# Reading the interface between a helical minibinder and a VTC domain protein

The target is a bacterial VTC domain-containing protein: MNAKMYRVEDKYCCTAQDMYQLQHRLDAVLWADSNENTINGYQVISLYFDDLADSCLNAVREGSYSRLKYRIRIYNNSFDRISLEVKEKQGSRIYKKARSITEKEMHQLIQGECISASFSLEDPAFMFNLAIQTKALRPKVIVAYERKAYIYPSGNVRITFDRNIRASSQIAAFGSKKISYDPLREQDAVLEIKYDEFLPEFILQLLEQNSMQQTACSKYRLCRERYQQSF

The starting design is an 84-residue minibinder: SEEELLKQVIEELEEIIQVLENVEEVLDAAAELAEETKEKIKKGEMTAKEAAASIEFIISNLKFASEILNYIEEELKDIIRRLQ

Computed backbone of the complex, before any changes:
């Protein structure tokens, strides 16, 4: 019943060289296809939340079919736009619920306080409030990276390259330029492709030229594991 | 069309069922905390200040559950109105 609202998301591990070559090709191809909504690179900084039992982290580790991610996202170290997000994933299909919140609301959520919300599961604030009240949802880790995005309207395709992925446990410093980050050295970059029903053949061919390996990696999991004891 | 209305109503009812499951979780959380608070008070393991904070959180959960139930009631009334 909800499959029509979900999008497909595929992820690939990229070397820096693969990323550069693909971006060069996409710059040329998008020009040729008369779609020019290429976004210049920008910084994405996300504060991820999880409950007391780490249910979201454990679902990713176990490869569960249904997974949730709770986050507050800002751009370019600025509170001009603060996005409250809940990302639902069922297999390879994703559905993201997002809404703008104020800086005051952001601080309330960070302190474990509920904010004003409708009572619809489509309002991510309602989902945050539920998890706060029933499962002690709390901020856990900050994830930051530089993103460059390409948009192709046919098929509602969005291609993103995320590089310089880094983590911080300094929750109180979210949005501060003085925050200290720890780099994730396992990957040069991550390529993400999101689309509705089909991926145009020429995009598939561009991706196959680099022989990149598809992955199920989670930036959230990798950043959380950066600060956990190994077993 | 009638077919489109019925499809929309079914989707809304499915969402209401999911929200009802969340009300059950809110009430279960309140009940678990109430039981834990009662047992700690019996054992002398809780100060009056700690007990008051626990009771305030229980009350918050009960009020939250009540607000969600009021929302569901209004949604069900709207669905009935649209089917008439």
């Amino acid at each position: 019943m909800n499959a029509k609202m979900y999008r497909v998301e595929d992820k690939y591990c990229c070397t820096a060289q693969d990323m550069y070559q693909l971006q060069h090709r996409l710059d040329a191809v998008l020009w040729a296809d008369s779609n020019e909504n290429t976004i210049n690179g920008y910084q994405v900084i996300s504060l991820y939340f999880d409950d007391l039992a780490d249910s979201c982290l454990n679902a990713v580790r176990e490869g569960s079919y249904s997974r949730l991610k709770y986050r507050i996202r800002i751009y370019n170290n600025s509170f001009d736009r603060i996005s409250l997000e809940v990302k639902e994933k069922q297999g390879s299909r994703i559905y993201k619920k997002a809404r703008s919140i104020t800086e005051k609301e952001m601080h309330q959520l960070i302190q474990g306080e509920c904010i004003s919300a409708s009572f619809s599961l489509e309002d991510p604030a309602f989902m945050f409030n539920l998890a706060i009240q029933t499962k002690a949802l709390r901020p856990k880790v900050i994830v930051a990276y530089e993103r460059k995005a390409y948009i192709y309207p046919s098929g509602n395709v969005r291609i993103t390259f995320d590089r310089n992925i880094r983590a911080s446990s300094q929750i109180a410093a979210f949005g501060s330029k003085k925050i200290s980050y720890d780099p994730l050295r396992e990957q040069d970059a991550v390529l993400e492709i999101k689309y509705d029903e089909f991926l145009p053949e020429f995009i598939l061919q561009l991706l196959e030229q680099n022989s990149m390996q598809q992955t199920a990696c989670s930036k959230y999991r990798l950043c959380r594991e950066r600060y956990q004891q190994s077993f | 069309s009638e077919e489109e209305l019925l499809k929309q109503v079914i989707e809304e009812l499915e969402e209401i069922i999911q929200v009802l499951e969340n009300v059950e979780e809110v009430l279960d959380a309140a009940a678990e905390l109430a039981e834990e608070t009662k047992e700690k008070i019996k054992k002398g393991e809780m100060t009056a200040k700690e007990a008051a904070a626990s009771i305030e959180f229980i009350i918050s959960n009960l009020k939250f559950a009540s607000e969600i139930l009021n929302y569901i009631e209004e949604e069900l009334k709207d669905i009935i109105r649209r089917l008439q």

The site is a target helix and a neighboring loop. The loop offers hydrophobic Phe119 and Leu121, while the helix runs from Phe126 and Leu130 to the more polar Gln133 and Thr134. The binder's first helix lies along Leu121, Phe126, Leu130 and Thr134, and its second spans the site from Gln133 to Phe119.

Every structure and outcome here is computed, and none is measured. Each variant is compared with the reference, the best design so far, which at first is the starting design.

## 1. E11D/E15R/A29I

With E11D/E15R/A29I, all in the first helix, predicted binding is much weaker. In the reference, binder Glu11 grazes target Met1, Glu15 hydrogen-bonds to target Ser120 and the Leu121 backbone, and Ala29 rests on target Thr134. The variant has no reliable placement on the target, so its contacts cannot be read. Reversing the charge at 15 or crowding position 29 could be responsible, but the effects cannot be separated.

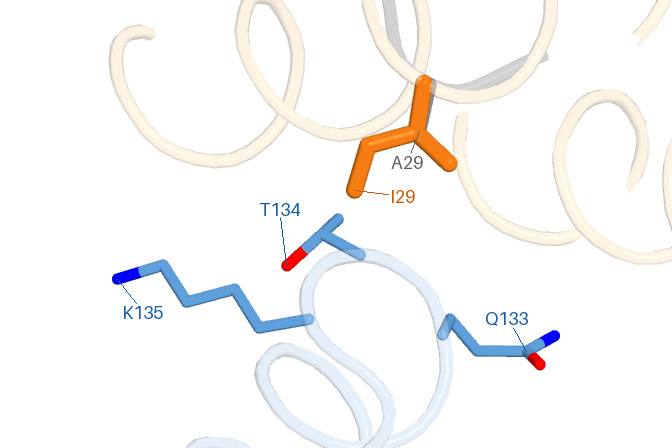
A29I beside target Gln133, Thr134 and Lys135, with the old side chain in gray, the new one in orange and target residues in blue. Only one of the repeated predictions is pictured each time, with dashes for its possible hydrogen bonds; the text follows the consensus of the predictions, so the two can differ.

## 2. N61Q

N61Q sends computed binding sharply down. Asn61, in the binder's second helix, hydrogen-bonds to the backbone of target Gln133. Glutamine carries the same amide one carbon farther out, yet no dependable complex emerges. The extra reach may be awkward in this particular sequence, though the contacts do not establish why.

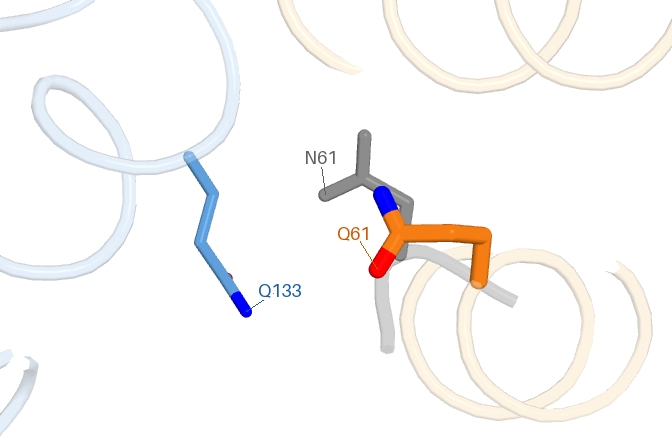
N61Q shown with target Gln133.

## 3. N61H

The N61H variant is predicted to bind far worse, and its position on the target is uncertain. Histidine can donate a hydrogen bond, but its rigid ring may not meet the target's Gln133 backbone as an amide can.

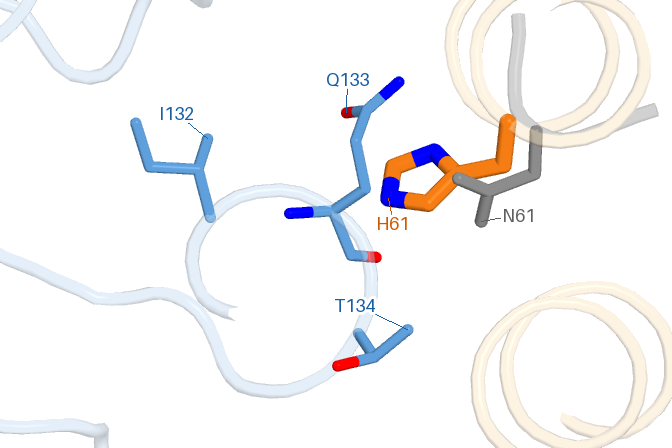
N61H near target Ile132, Gln133 and Thr134.

## 4. E11M

E11M leaves predicted binding about the same. Where binder Glu11 only brushes target Met1, methionine lies against target Asn2 and Ala3. Chain ends are often mobile, which may be why these contacts add so little. The substitution is not kept.

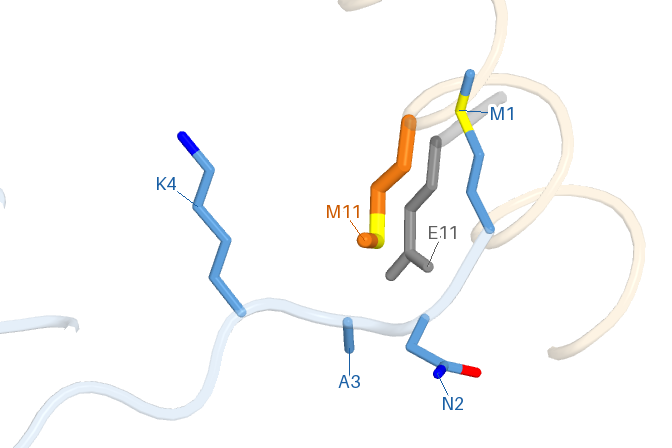
E11M alongside target Met1, Asn2, Ala3 and Lys4.

## 5. E15A/N61Q/E67Q

The calculation strongly disfavors E15A/N61Q/E67Q. Alanine cannot make binder Glu15's hydrogen bonds to the target loop, and E67Q neutralizes a side chain lying on target Phe119. No trustworthy arrangement is found. Since N61Q alone is already very costly in this reference, the result says little about its companions.

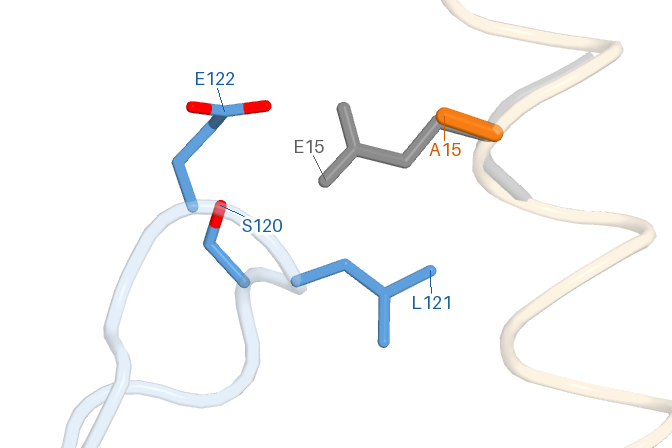
E15A with target Ser120, Leu121 and Glu122.

## 6. N61T

Predicted binding is far weaker with N61T, and the binder has no well-defined seat. Threonine is shorter than asparagine and branches close to the main chain. It may fall short of the target's Gln133 backbone, and it generally sits uneasily in helices.

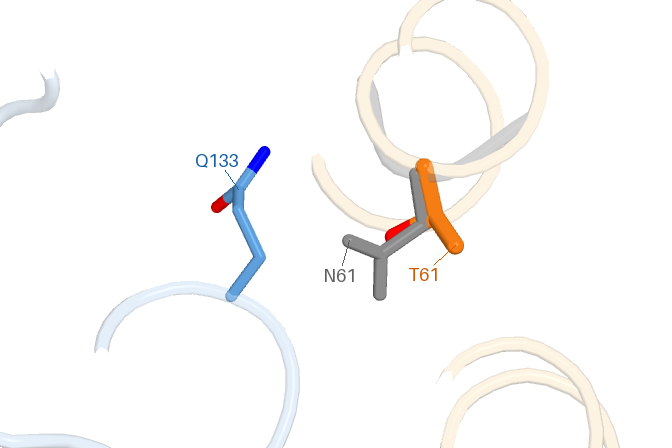
N61T next to target Gln133.

## 7. I10Y/F57H/E67F

For I10Y/F57H/E67F, computed binding drops steeply. In the reference, binder Ile10 makes no consistent contact, Phe57 leans on target Gln133, and Glu67 on target Phe119. Histidine offers a smaller, more polar ring at 57, while the other substitutions add aromatic bulk. Without a credible model of the complex, none can be singled out.

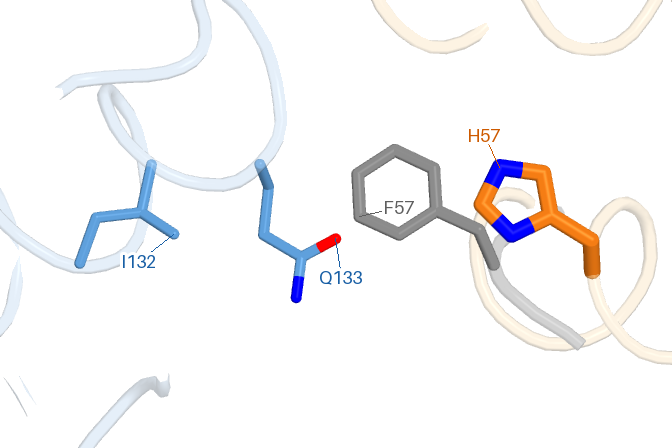
F57H beside target Ile132 and Gln133.

## 8. V26T

V26T is predicted to bind much worse. Val26, in the binder's first helix, sits against target Thr134. Threonine has nearly the same shape but trades a methyl for a hydroxyl. Although the variant's contacts are unresolved, so large an effect from so small a change suggests that this spot needs a nonpolar surface.

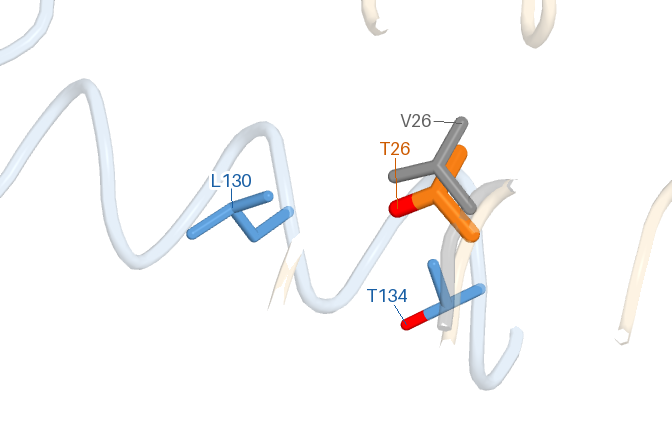
V26T with target Leu130 and Thr134.

## 9. E15A/N22A/V26T

E15A/N22A/V26T is heavily disfavored by the calculation, with no clear binding position. The alanines trim binder Glu15, which bonds to the target loop, and Asn22, which touches target Leu130. V26T could account for the loss by itself, so neither alanine can be judged here.

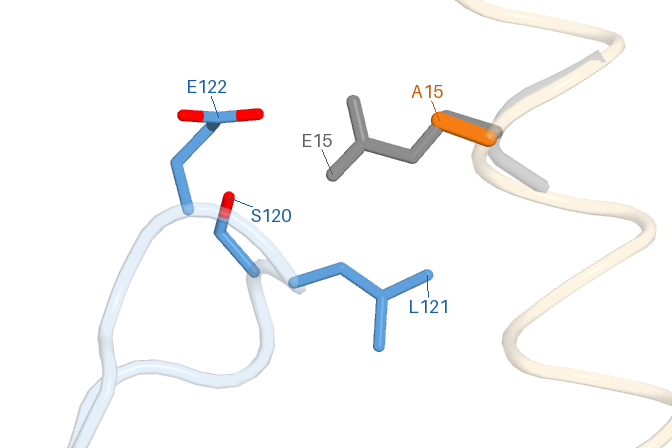
E15A near target Ser120, Leu121 and Glu122.

## 10. V19L

With V19L, predicted binding is much stronger. Val19, in the binder's first helix, contacts target Leu121 and Phe126, whereas leucine contacts Phe119 and Phe126. The longer side chain probably fills the space by these aromatic rings more fully, and leucine also suits a helix better than valine. The gain comes even though binder Glu15 loses its hydrogen bond to target Ser120. This variant becomes the reference.

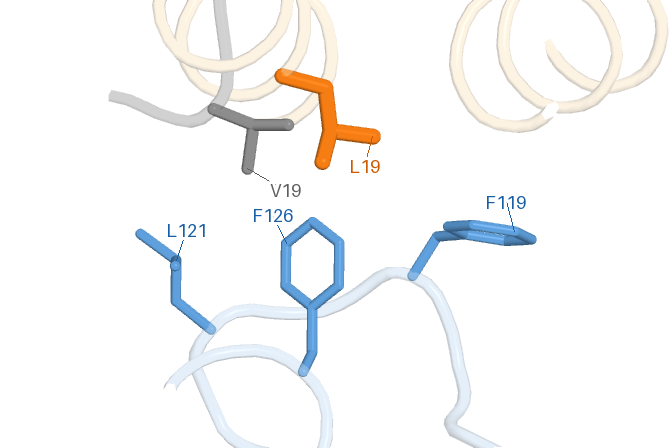
V19L among target Phe119, Leu121 and Phe126.

## 11. N61L

Adding N61L takes computed binding far down, and the complex is no longer reliably placed. Leucine is close to asparagine in size, but its side chain cannot hydrogen-bond to the target's Gln133 backbone. That points to the polar group as an important feature of binder position 61.

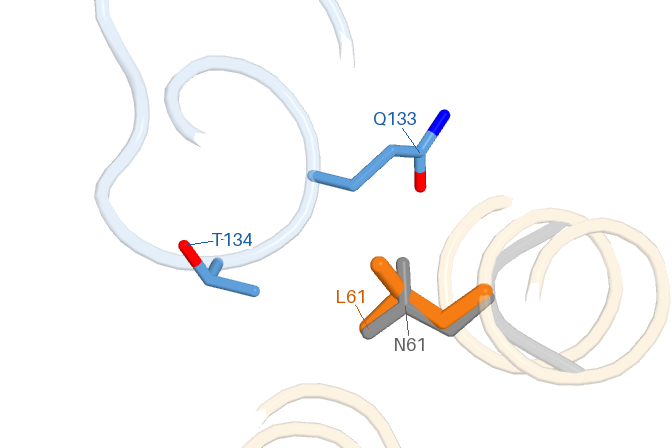
N61L beside target Gln133 and Thr134.

## 12. Q18I/E25H/F64M

Q18I/E25H/F64M is predicted to bind worse. Binder Ile18 keeps glutamine's contact with target Leu121, and His25 settles onto target Thr134, which Glu25 only skims. In the binder's second helix, Phe64 covers target Phe126, Asn129, Leu130 and Gln133, while methionine retains only Asn129 and Gln133. Losing the hydrophobic partners is a plausible cause, although F64M is not tested alone.

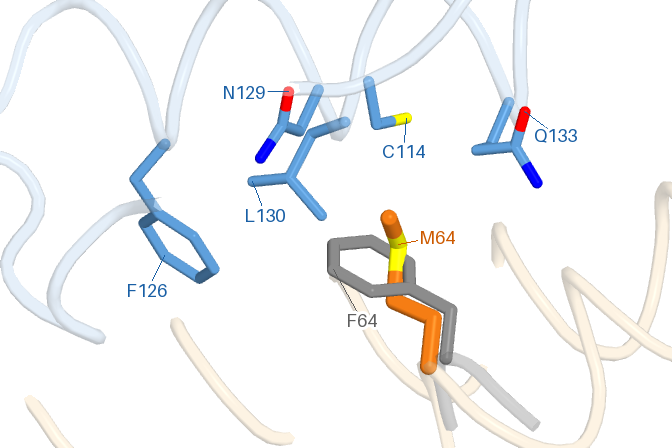
F64M with target Phe126, Asn129, Leu130 and Gln133.

## 13. N22W/A29L/S60M

N22W/A29L/S60M makes predicted binding far weaker. In the reference, binder Asn22 touches target Leu130, Ala29 touches target Thr134, and Ser60 hydrogen-bonds to target Gln133. All the replacements are larger, and methionine lacks serine's hydroxyl. Crowding is a reasonable guess, but there is no firm structure to confirm it.

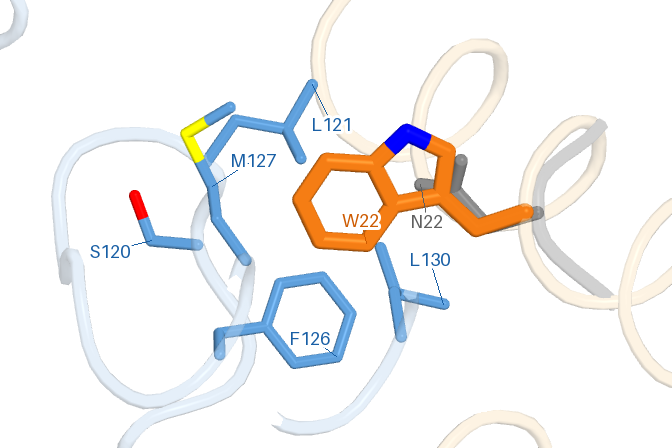
N22W near target Leu121, Phe126, Met127 and Leu130.

## 14. N22A/E32D/N61Q

With N22A/E32D/N61Q, computed binding goes up. Binder Ala22 still touches target Leu130, Gln61 keeps the hydrogen bond to the target's Gln133 backbone, and position 32 has no lasting contact before or after. Elsewhere, binder Glu25 now lies against target Thr134 and hydrogen-bonds to it.

Alanine is small, nonpolar and helix-friendly, so it may let the first helix seat more snugly, though no single substitution can take the credit. N61Q, so costly in the starting design, is accommodated alongside Leu19, Ala22 and Asp32, which suggests that its effect depends on the surrounding sequence. All three substitutions pass into the new reference.

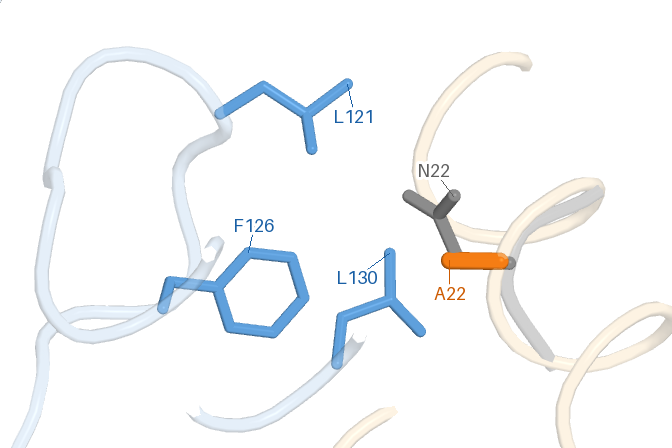
N22A with target Leu121, Phe126 and Leu130.

## 15. E15A/Q18E/A48K

The E15A/Q18E/A48K variant is predicted to bind far worse and has no convincing placement. Neither binder Glu15 nor Ala48 holds a steady contact in this reference, but Gln18 rests on target Leu121. A new charge against that hydrophobic side chain may be the problem, although indirect effects of the other substitutions remain possible.

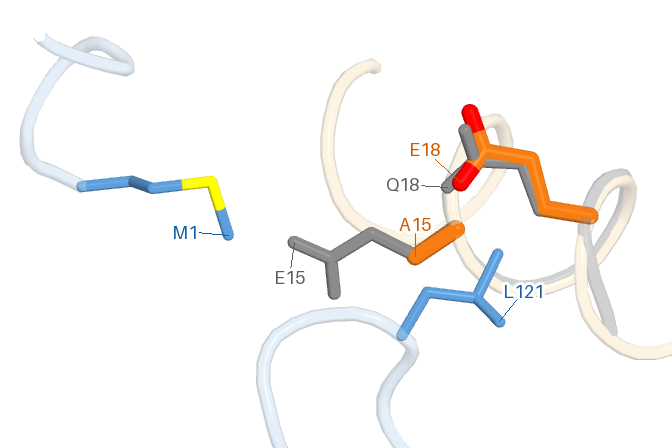
Q18E and E15A shown with target Met1 and Leu121.

## What this target wants from a binder

The best design overall is variant 14, which carries V19L/N22A/E32D/N61Q. It is predicted to bind far better than the start, with a confidently modelled interface.

Its sequence is: SEEELLKQVIEELEEIIQLLEAVEEVLDAAADLAEETKEKIKKGEMTAKEAAASIEFIISQLKFASEILNYIEEELKDIIRRLQ

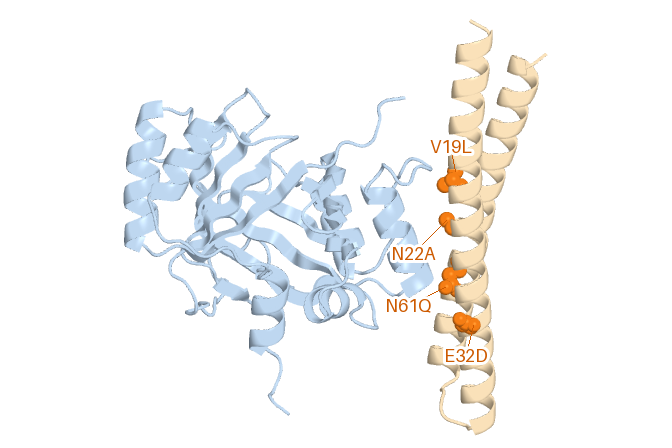
The whole final complex, with the target in pale blue, the binder in pale orange and the side chains that differ from the start as orange spheres.

The predictions favor hydrophobic cover for target Phe119, Phe126 and Leu130. Leucine at binder position 19 has the clearest support. Binder Phe64 lies across the target helix and appears worth keeping aromatic, while Glu67, Ile68 and Tyr71 gather around target Phe119. Along the binder's first helix, the favored pattern is neutral Gln18 on target Leu121, small Ala22 on target Leu130, and compact, nonpolar Val26 and Ala29 on target Thr134.

At the polar end, the favored design hydrogen-bonds to target Thr134 through Glu25 and to target Gln133 through Ser60 and Gln61, with binder Phe57 alongside. Position 61 seems to need an amide: asparagine, or glutamine in the context of the final sequence.

The calculations argue most directly against histidine, threonine or leucine at binder position 61 and threonine at 26. More tentatively, because the evidence comes from combined substitutions, they discourage bulk at 22, 29 and 60, a negative charge at 18, and giving up phenylalanine at 57 or 64.